Biochemist: Which surface does the binder cover? The target is a response regulator from Halobacteria, and the binder is an 86-residue minibinder.

Target sequence: MSSGDLFVIDDNPGDIRFIEEAFSVSELSLTIHTVNTQDEALDLIHQRNEHEDTPRPDVALLDWRLSQTTGKEILDAAKSVTPPLPVVVMSSSKPQVQSENAPISWADQIIEKPTDPEMYVELLRPYLTAQ

Starting binder: MRRYRFSPEFLELAAREDPDLERRVEAVLADFERRLRARPGLSLEEKRREALRVIGSFRRRRGGSREAADLALDVLFTEMKRIVRQ

This is the structural model for those sequences.
């Protein structure tokens, strides 16, 4: 049975757990791949090291602030591969994601982190069911 | 006796960083149980969705220490999972 592959790039265990639970109570069948660091995210996107055999994700959900860095390099990498990996960027404050001075405008969507679990499902559904 | 199982790690950190956190978490769990009792016809999946909405609302209101908030979420997930299966 066909299922989607969601790539979650976030270093907050509570956010990851919330996202996982939101999809577990949904009707969508998917595999969630989580990474906590920029280096691991880049390895997964480029299918390097321990991720050489990781299935290609259908969409990435990217926390713009990873510990002490932004998601800029991750977003750049996702858009440089062929075919480009769709990216939904999330942040704690939507207006503070700077689209003017960075390639953040290349994200497929920019959202504020939802408190309603159904919002994760509805926002990502088009990417996970397009097949 | 004890209504909810709080991990020692959570209790210690809450007492150190946010003395009211334990009480707030307990209140959230008690309110969740009251909501479920008010709606006895909910399916297991509907109860799980309600639990997630409550957790989501708790996440939005918190300030203070990230570590304490993360442990509070862990307690909420664990205890609500137990509650919905009773």

Structural biologist: The binder's third and fourth helices cover a greasy patch formed by the target's Phe18, Val25 and Pro117, bordered by Arg17 and acidic residues including Asp15, Glu21 and Glu118. All structures and outcomes here are computed from modelled interfaces, not measured.

Biochemist: How would the binder replacements Asp70Asn + Thr78Glu change the interaction?

Structural biologist: They are predicted to strengthen it greatly. Both fourth-helix positions originally only graze the target. Now Asn70 hydrogen-bonds to the target's Asn12, and Glu78 forms a salt bridge with its Arg17. Either could drive the gain, and this candidate becomes the parent sequence.

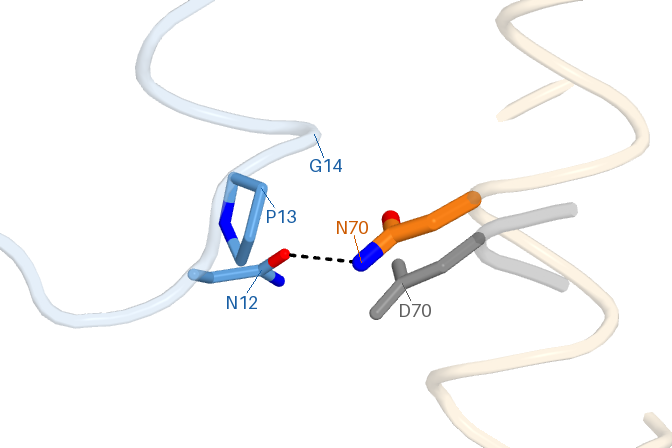
Asp70Asn beside target Asn12, Pro13 and Gly14, with the old side chain gray, the new one orange and target residues blue. Here and below, any dashes link polar atoms that lie close in one sampled model; a bond that most other predictions lack is treated as absent in the text.

Biochemist: Is Ile55Leu + Lys81Met bad news for binding?

Structural biologist: Yes, predicted binding suffers badly. Leu55 still rests on the target's Phe18, but Met81 gives up lysine's salt bridge to target Glu21, and the binder's Phe77 slips off Phe18. Disturbed packing may matter as much as the lost charge.

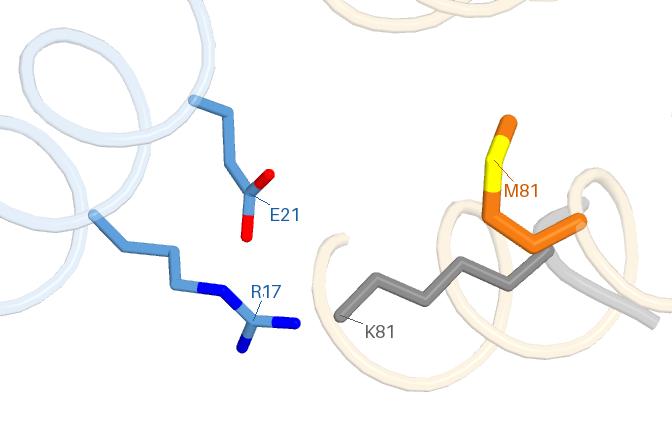
Lys81Met with target Arg17 and Glu21.

Biochemist: Is the Glu45Arg + Ala69Tyr candidate predicted to be the better binder?

Structural biologist: No, it is predicted comparable, so the parent sequence stays. Arg45 reaches the target backbone at Val25 and Ser26, which glutamate does not, while position 69 makes no lasting contact either way. Target Glu21 trades the binder's Lys81 for its Arg48, so that lysine's bridge seems dispensable.

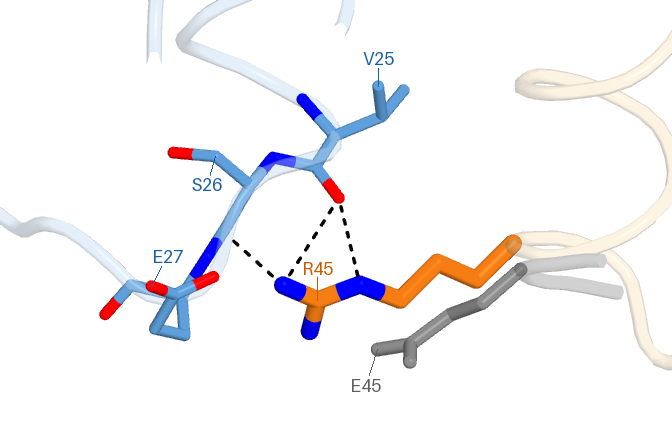
Glu45Arg with target Val25, Ser26 and Glu27.

Biochemist: Suppose Leu52Lys + Arg59Tyr + Arg60Thr were present. Would this be a poorer binder?

Structural biologist: Yes, a much poorer one in the model. Leu52, in the third helix, nestles among the target's Phe18, Glu21, Val25 and Pro117; lysine keeps only the Pro117 packing and adds a backbone hydrogen bond. Tyr59 and Thr60 make hydrogen bonds too, but the salt bridge to target Asp15 goes. Those bonds apparently cannot repay the losses.

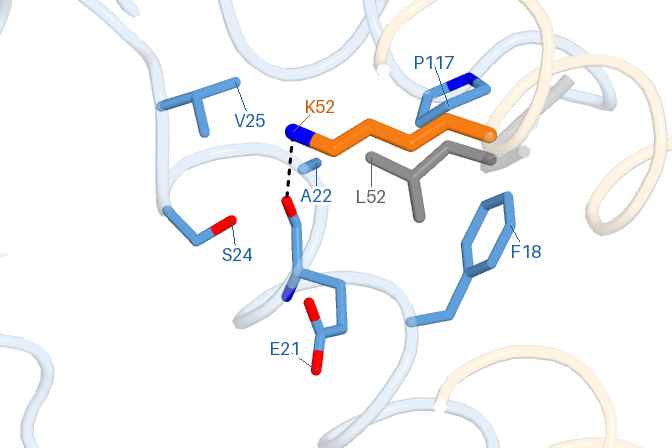
Leu52Lys with target Phe18, Glu21, Val25 and Pro117.

Biochemist: Would Arg66Lys + Phe77Ala be worth keeping?

Structural biologist: No, predicted binding declines sharply, and no reliable bound arrangement emerges. In the parent sequence, Arg66 pairs with target Asp11, and Phe77 lies across target Arg17, Phe18 and Glu21. Lysine retains the charge, so I suspect the packing that alanine cannot supply.

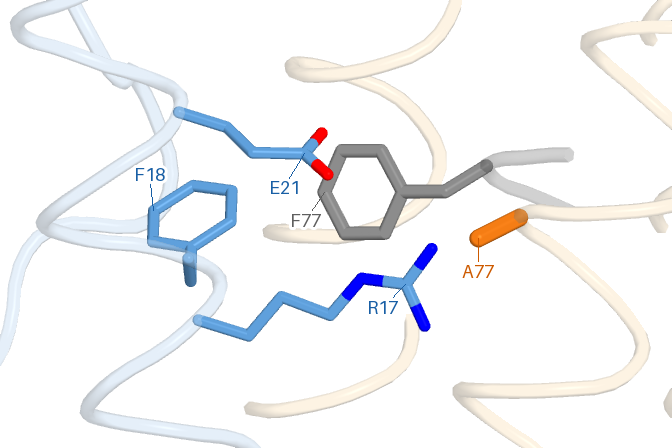
Phe77Ala with target Arg17, Phe18 and Glu21.

Biochemist: What would Arg53Phe + Arg59Met + Asn70Ser do to the interaction?

Structural biologist: They are expected to weaken it greatly. Three polar links to the target disappear: Arg53 to Glu118, Arg59 to Asp15 and Asn70 to Asn12. Met59 still covers Phe18, but uncharged side chains seem poor substitutes along this acidic rim.

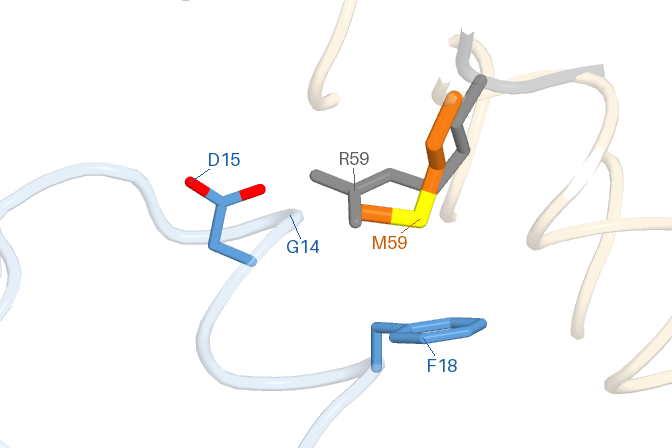
Arg59Met with target Gly14, Asp15 and Phe18.

Biochemist: Does Arg49Val + Arg59Leu + Asn70Ala spell trouble?

Structural biologist: Yes, modelled binding suffers. Val49 only brushes target Val25, where arginine packs and bonds to the backbone. Leu59 and Ala70 find nonpolar contacts but surrender the links to target Asp15 and Asn12, probably an unfavorable exchange.

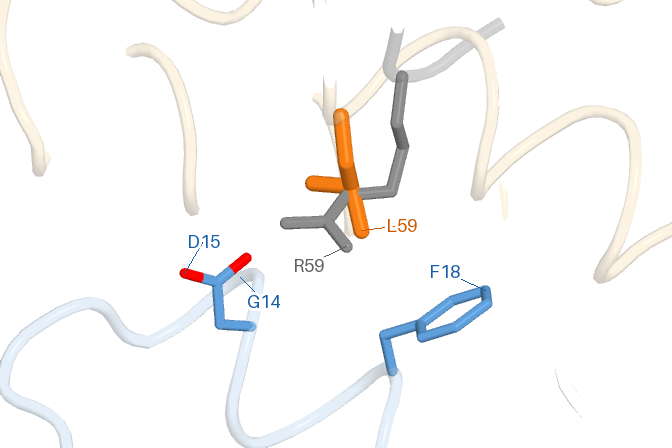
Arg59Leu with target Gly14, Asp15 and Phe18.

Biochemist: Does Ile55Trp + Phe77Tyr + Lys81Gln come out ahead?

Structural biologist: No, it is predicted far worse. Trp55 spreads from the target's Phe18 onto Arg17 and Glu21, while Tyr77 bonds to Glu21 but leaves Phe18, and Gln81 loses contact. The two larger rings may be competing for the same space.

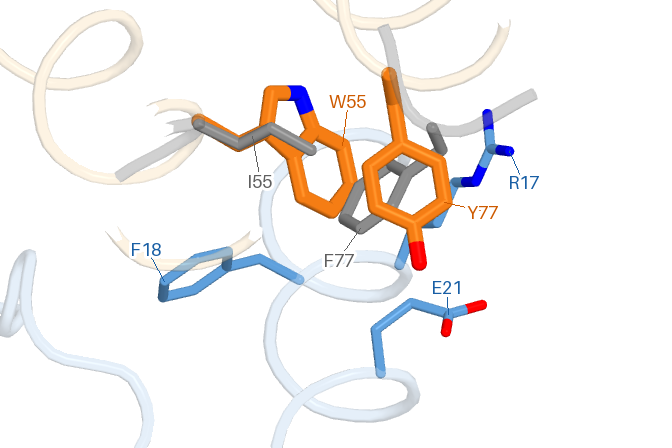
Phe77Tyr and Ile55Trp with target Arg17, Phe18 and Glu21.

Biochemist: With Gly56Phe + Arg60Leu + Asp74Arg, would it become a poorer binder?

Structural biologist: Yes, far poorer by prediction, with no trustworthy placement on the target. Gly56 sits near target Phe18 and Thr115, where a ring may not fit. Arg60's packing on Thr115 is at stake too, and reversing Asp74's charge would turn its attraction to target Arg17 into repulsion.

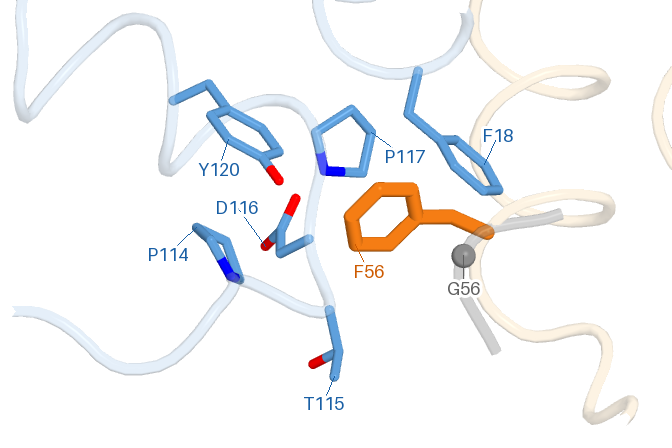
Gly56Phe with target Phe18, Thr115 and Pro117.

Biochemist: If Leu52Glu + Arg59Ile were adopted, would they earn their place?

Structural biologist: No, computed binding falls steeply, and the model settles on no convincing complex. Glutamate would put a negative charge into the greasy patch beside target Glu21, while isoleucine cannot pair with target Asp15. Both are plausible causes.

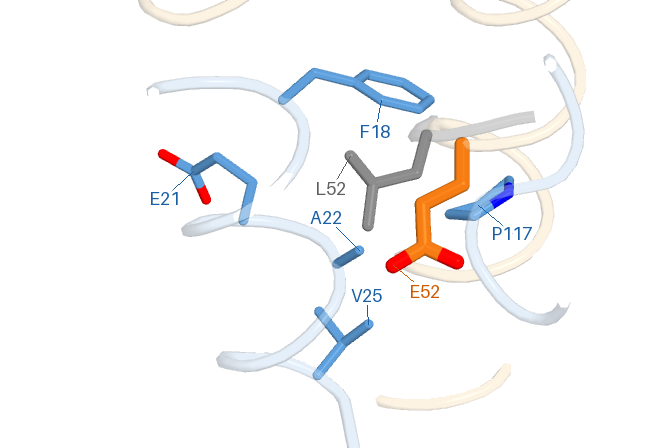
Leu52Glu, laid onto the parent sequence's pose, with target Phe18, Glu21, Val25 and Pro117.

Biochemist: How would Arg59Leu + Phe77Gln + Lys81Ile affect the interaction?

Structural biologist: They would weaken it greatly, the model predicts. Gln77 offers a hydrogen bond to target Arg17 in place of broad ring packing. Leu59 and Ile81 forfeit their salt bridges, and the binder's Asn70 and Glu78 lose their polar links too, suggesting that the fourth helix sits less well.

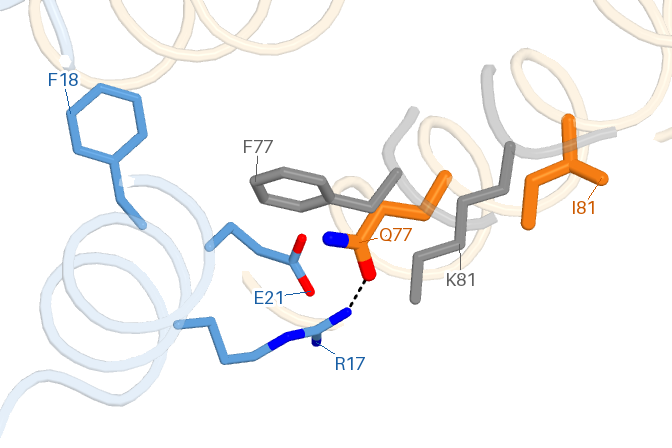
Phe77Gln and Lys81Ile with target Arg17, Phe18 and Glu21.

Biochemist: Is Arg49Glu + Arg59Gln bad news?

Structural biologist: Yes, predicted binding drops. The new side chains still lie against target Val25 and Phe18, respectively, but the hydrogen bond to Val25's backbone and the salt bridge to Asp15 are gone. Losing two positive charges probably suits this acidic surface poorly.

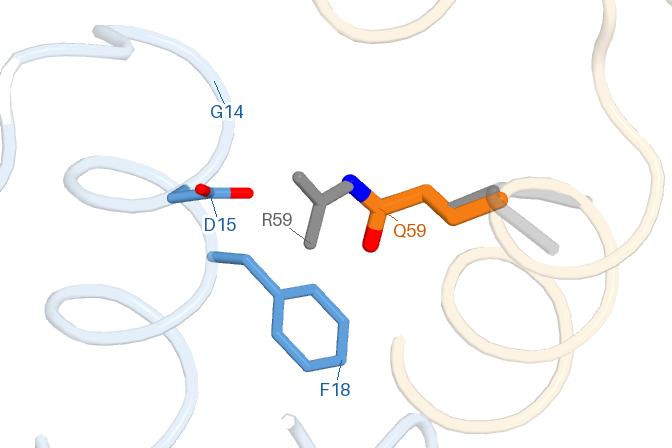
Arg59Gln with target Gly14, Asp15 and Phe18.

Biochemist: Is Leu73Glu + Phe77Leu predicted to bind better?

Structural biologist: No, about equally, and it is not carried forward. Glu73 loosens leucine's contact with target Gly14. Leu77 misses target Phe18 but still covers Arg17 and Glu21, while the binder's Arg59 and Arg60 gain hydrogen bonds. Position 77 apparently need not be aromatic, at least in this combination.

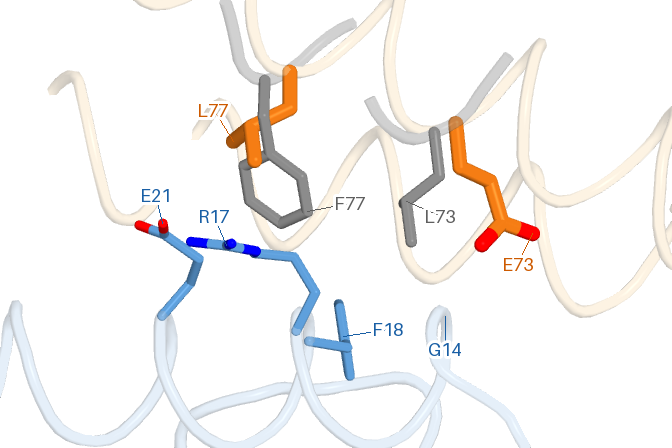
Phe77Leu and Leu73Glu with target Gly14, Arg17, Phe18 and Glu21.

Biochemist: Suppose it carried Gly56Asn + Arg66Leu. Would it bind more poorly?

Structural biologist: Yes, much more poorly in the prediction. Asn56 gains contacts with target Phe18 and Thr115, but the binder's Ile55 and Arg53 lose their packing, as though the added bulk props the helix away. Leu66 also abandons the salt bridge to target Asp11.

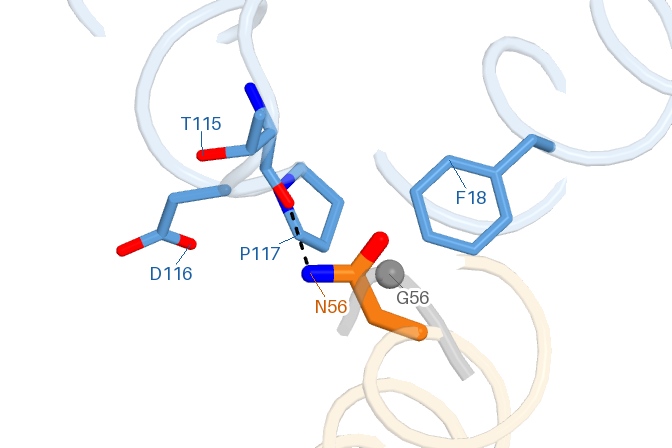
Gly56Asn with target Phe18, Thr115, Asp116 and Pro117.

Biochemist: Would Leu52Phe + Phe77Gly be worth adopting?

Structural biologist: No, expected binding declines severely, and the binder's placement becomes uncertain. Both residues flanking target Phe18 change. Glycine removes a packing side chain and tends to destabilize helices, while phenylalanine may overfill leucine's niche.

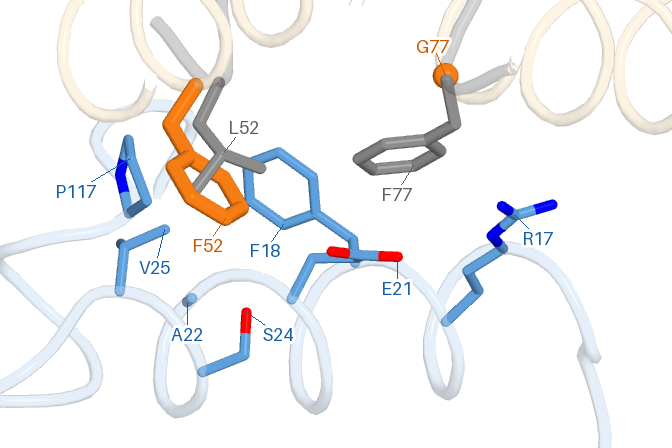
Leu52Phe and Phe77Gly, laid onto the parent sequence's pose, with target Arg17, Phe18, Glu21 and Val25.

Biochemist: How would Glu26Ala + Glu45Arg + Arg49Leu change the interaction?

Structural biologist: They are predicted to strengthen it, making this the new parent sequence. Leu49 packs against target Val25 and Glu118, while Arg45 supplies the Val25 backbone bond that Arg49 gives up. Position 26, in the second helix, stays out of contact. Arg45 brings no net gain alongside Ala69Tyr, so this division of labor may be what helps, though no replacement is isolated.

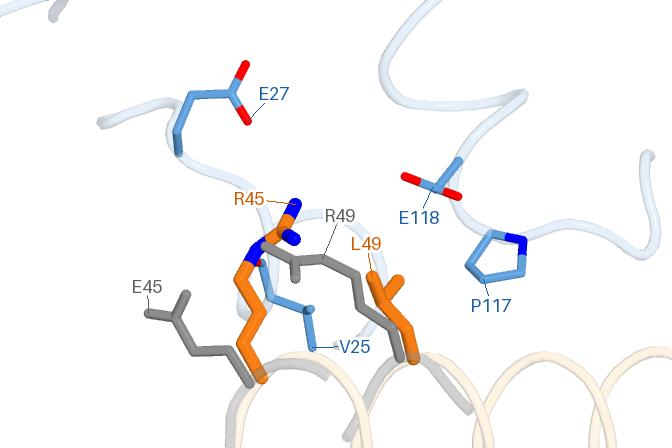
Arg49Leu and Glu45Arg with target Val25, Glu27, Pro117 and Glu118.

Biochemist: Is Arg53Asn + Arg66Gln bad news for that sequence?

Structural biologist: Yes, computed binding suffers. Asn53 still touches target Pro117 but loses the salt bridges to Asp116 and Glu118, and Gln66 loses the one to Asp11. Polarity without positive charge seems insufficient at these edges.

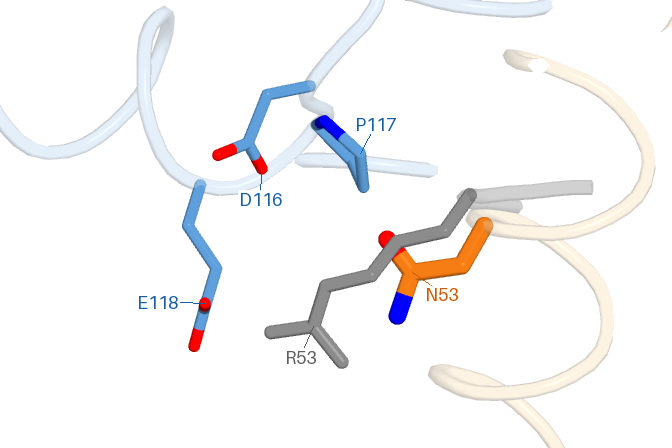
Arg53Asn with target Asp116, Pro117 and Glu118.

Biochemist: Is Leu49Glu + Phe77Tyr predicted to be the better binder?

Structural biologist: No, it is predicted worse. Glu49 still touches target Val25 but brings a negative charge near Glu118, where repulsion is likely. Tyr77 again keeps target Arg17 and Glu21 while missing Phe18. The tolerated Leu77 misses it too, so that loss alone is no explanation.

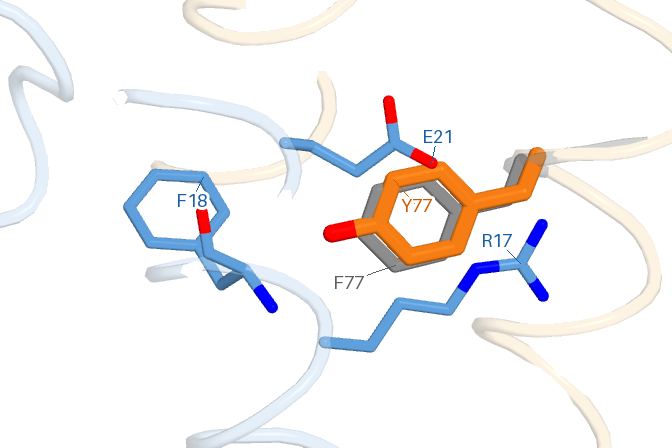
Phe77Tyr with target Arg17, Phe18 and Glu21.

Biochemist: Which design comes out best overall?

Structural biologist: The one carrying Glu26Ala + Glu45Arg + Arg49Leu + Asp70Asn + Thr78Glu. It is predicted to bind far better than the starting design, with a confidently modelled interface.

Final binder: MRRYRFSPEFLELAAREDPDLERRVAAVLADFERRLRARPGLSLREKRLEALRVIGSFRRRRGGSREAANLALDVLFEEMKRIVRQ

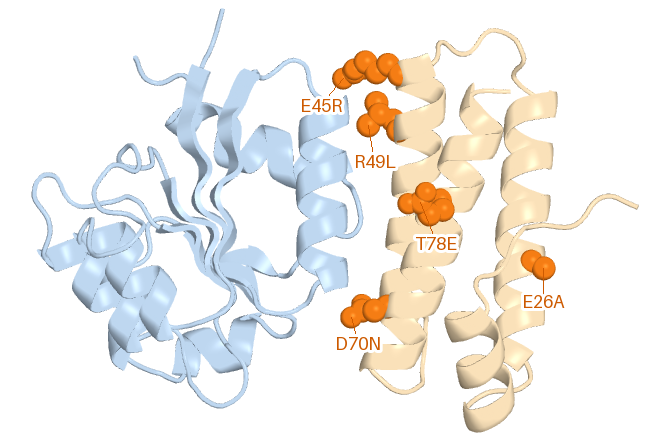
The final complex, target pale blue and binder pale orange, with side chains that differ from the start as orange spheres.

Biochemist: So what does this target want from a binder?

Structural biologist: The predictions favor a snug hydrophobic center: binder Leu49, Leu52, Ile55 and Phe77, or possibly Leu77, over the target's Phe18, Val25 and Pro117, with glycine leaving room at 56. Around it, they favor binder arginines at 48, 53, 59 and 66, facing target Glu21, Asp116 and Glu118, Asp15, and Asp11, respectively. Binder Asp74 and Glu78 pair with target Arg17, Asn70 bonds to Asn12, and Arg45 reaches the Val25 backbone.

Because the replacements come in groups, individual preferences remain inferences. Still, the predictions argue against charge at binder position 52, extra bulk at 55 or 56, tiny or polar residues at 77, an acid at 49, and neutralizing the arginines that meet the target's acidic rim.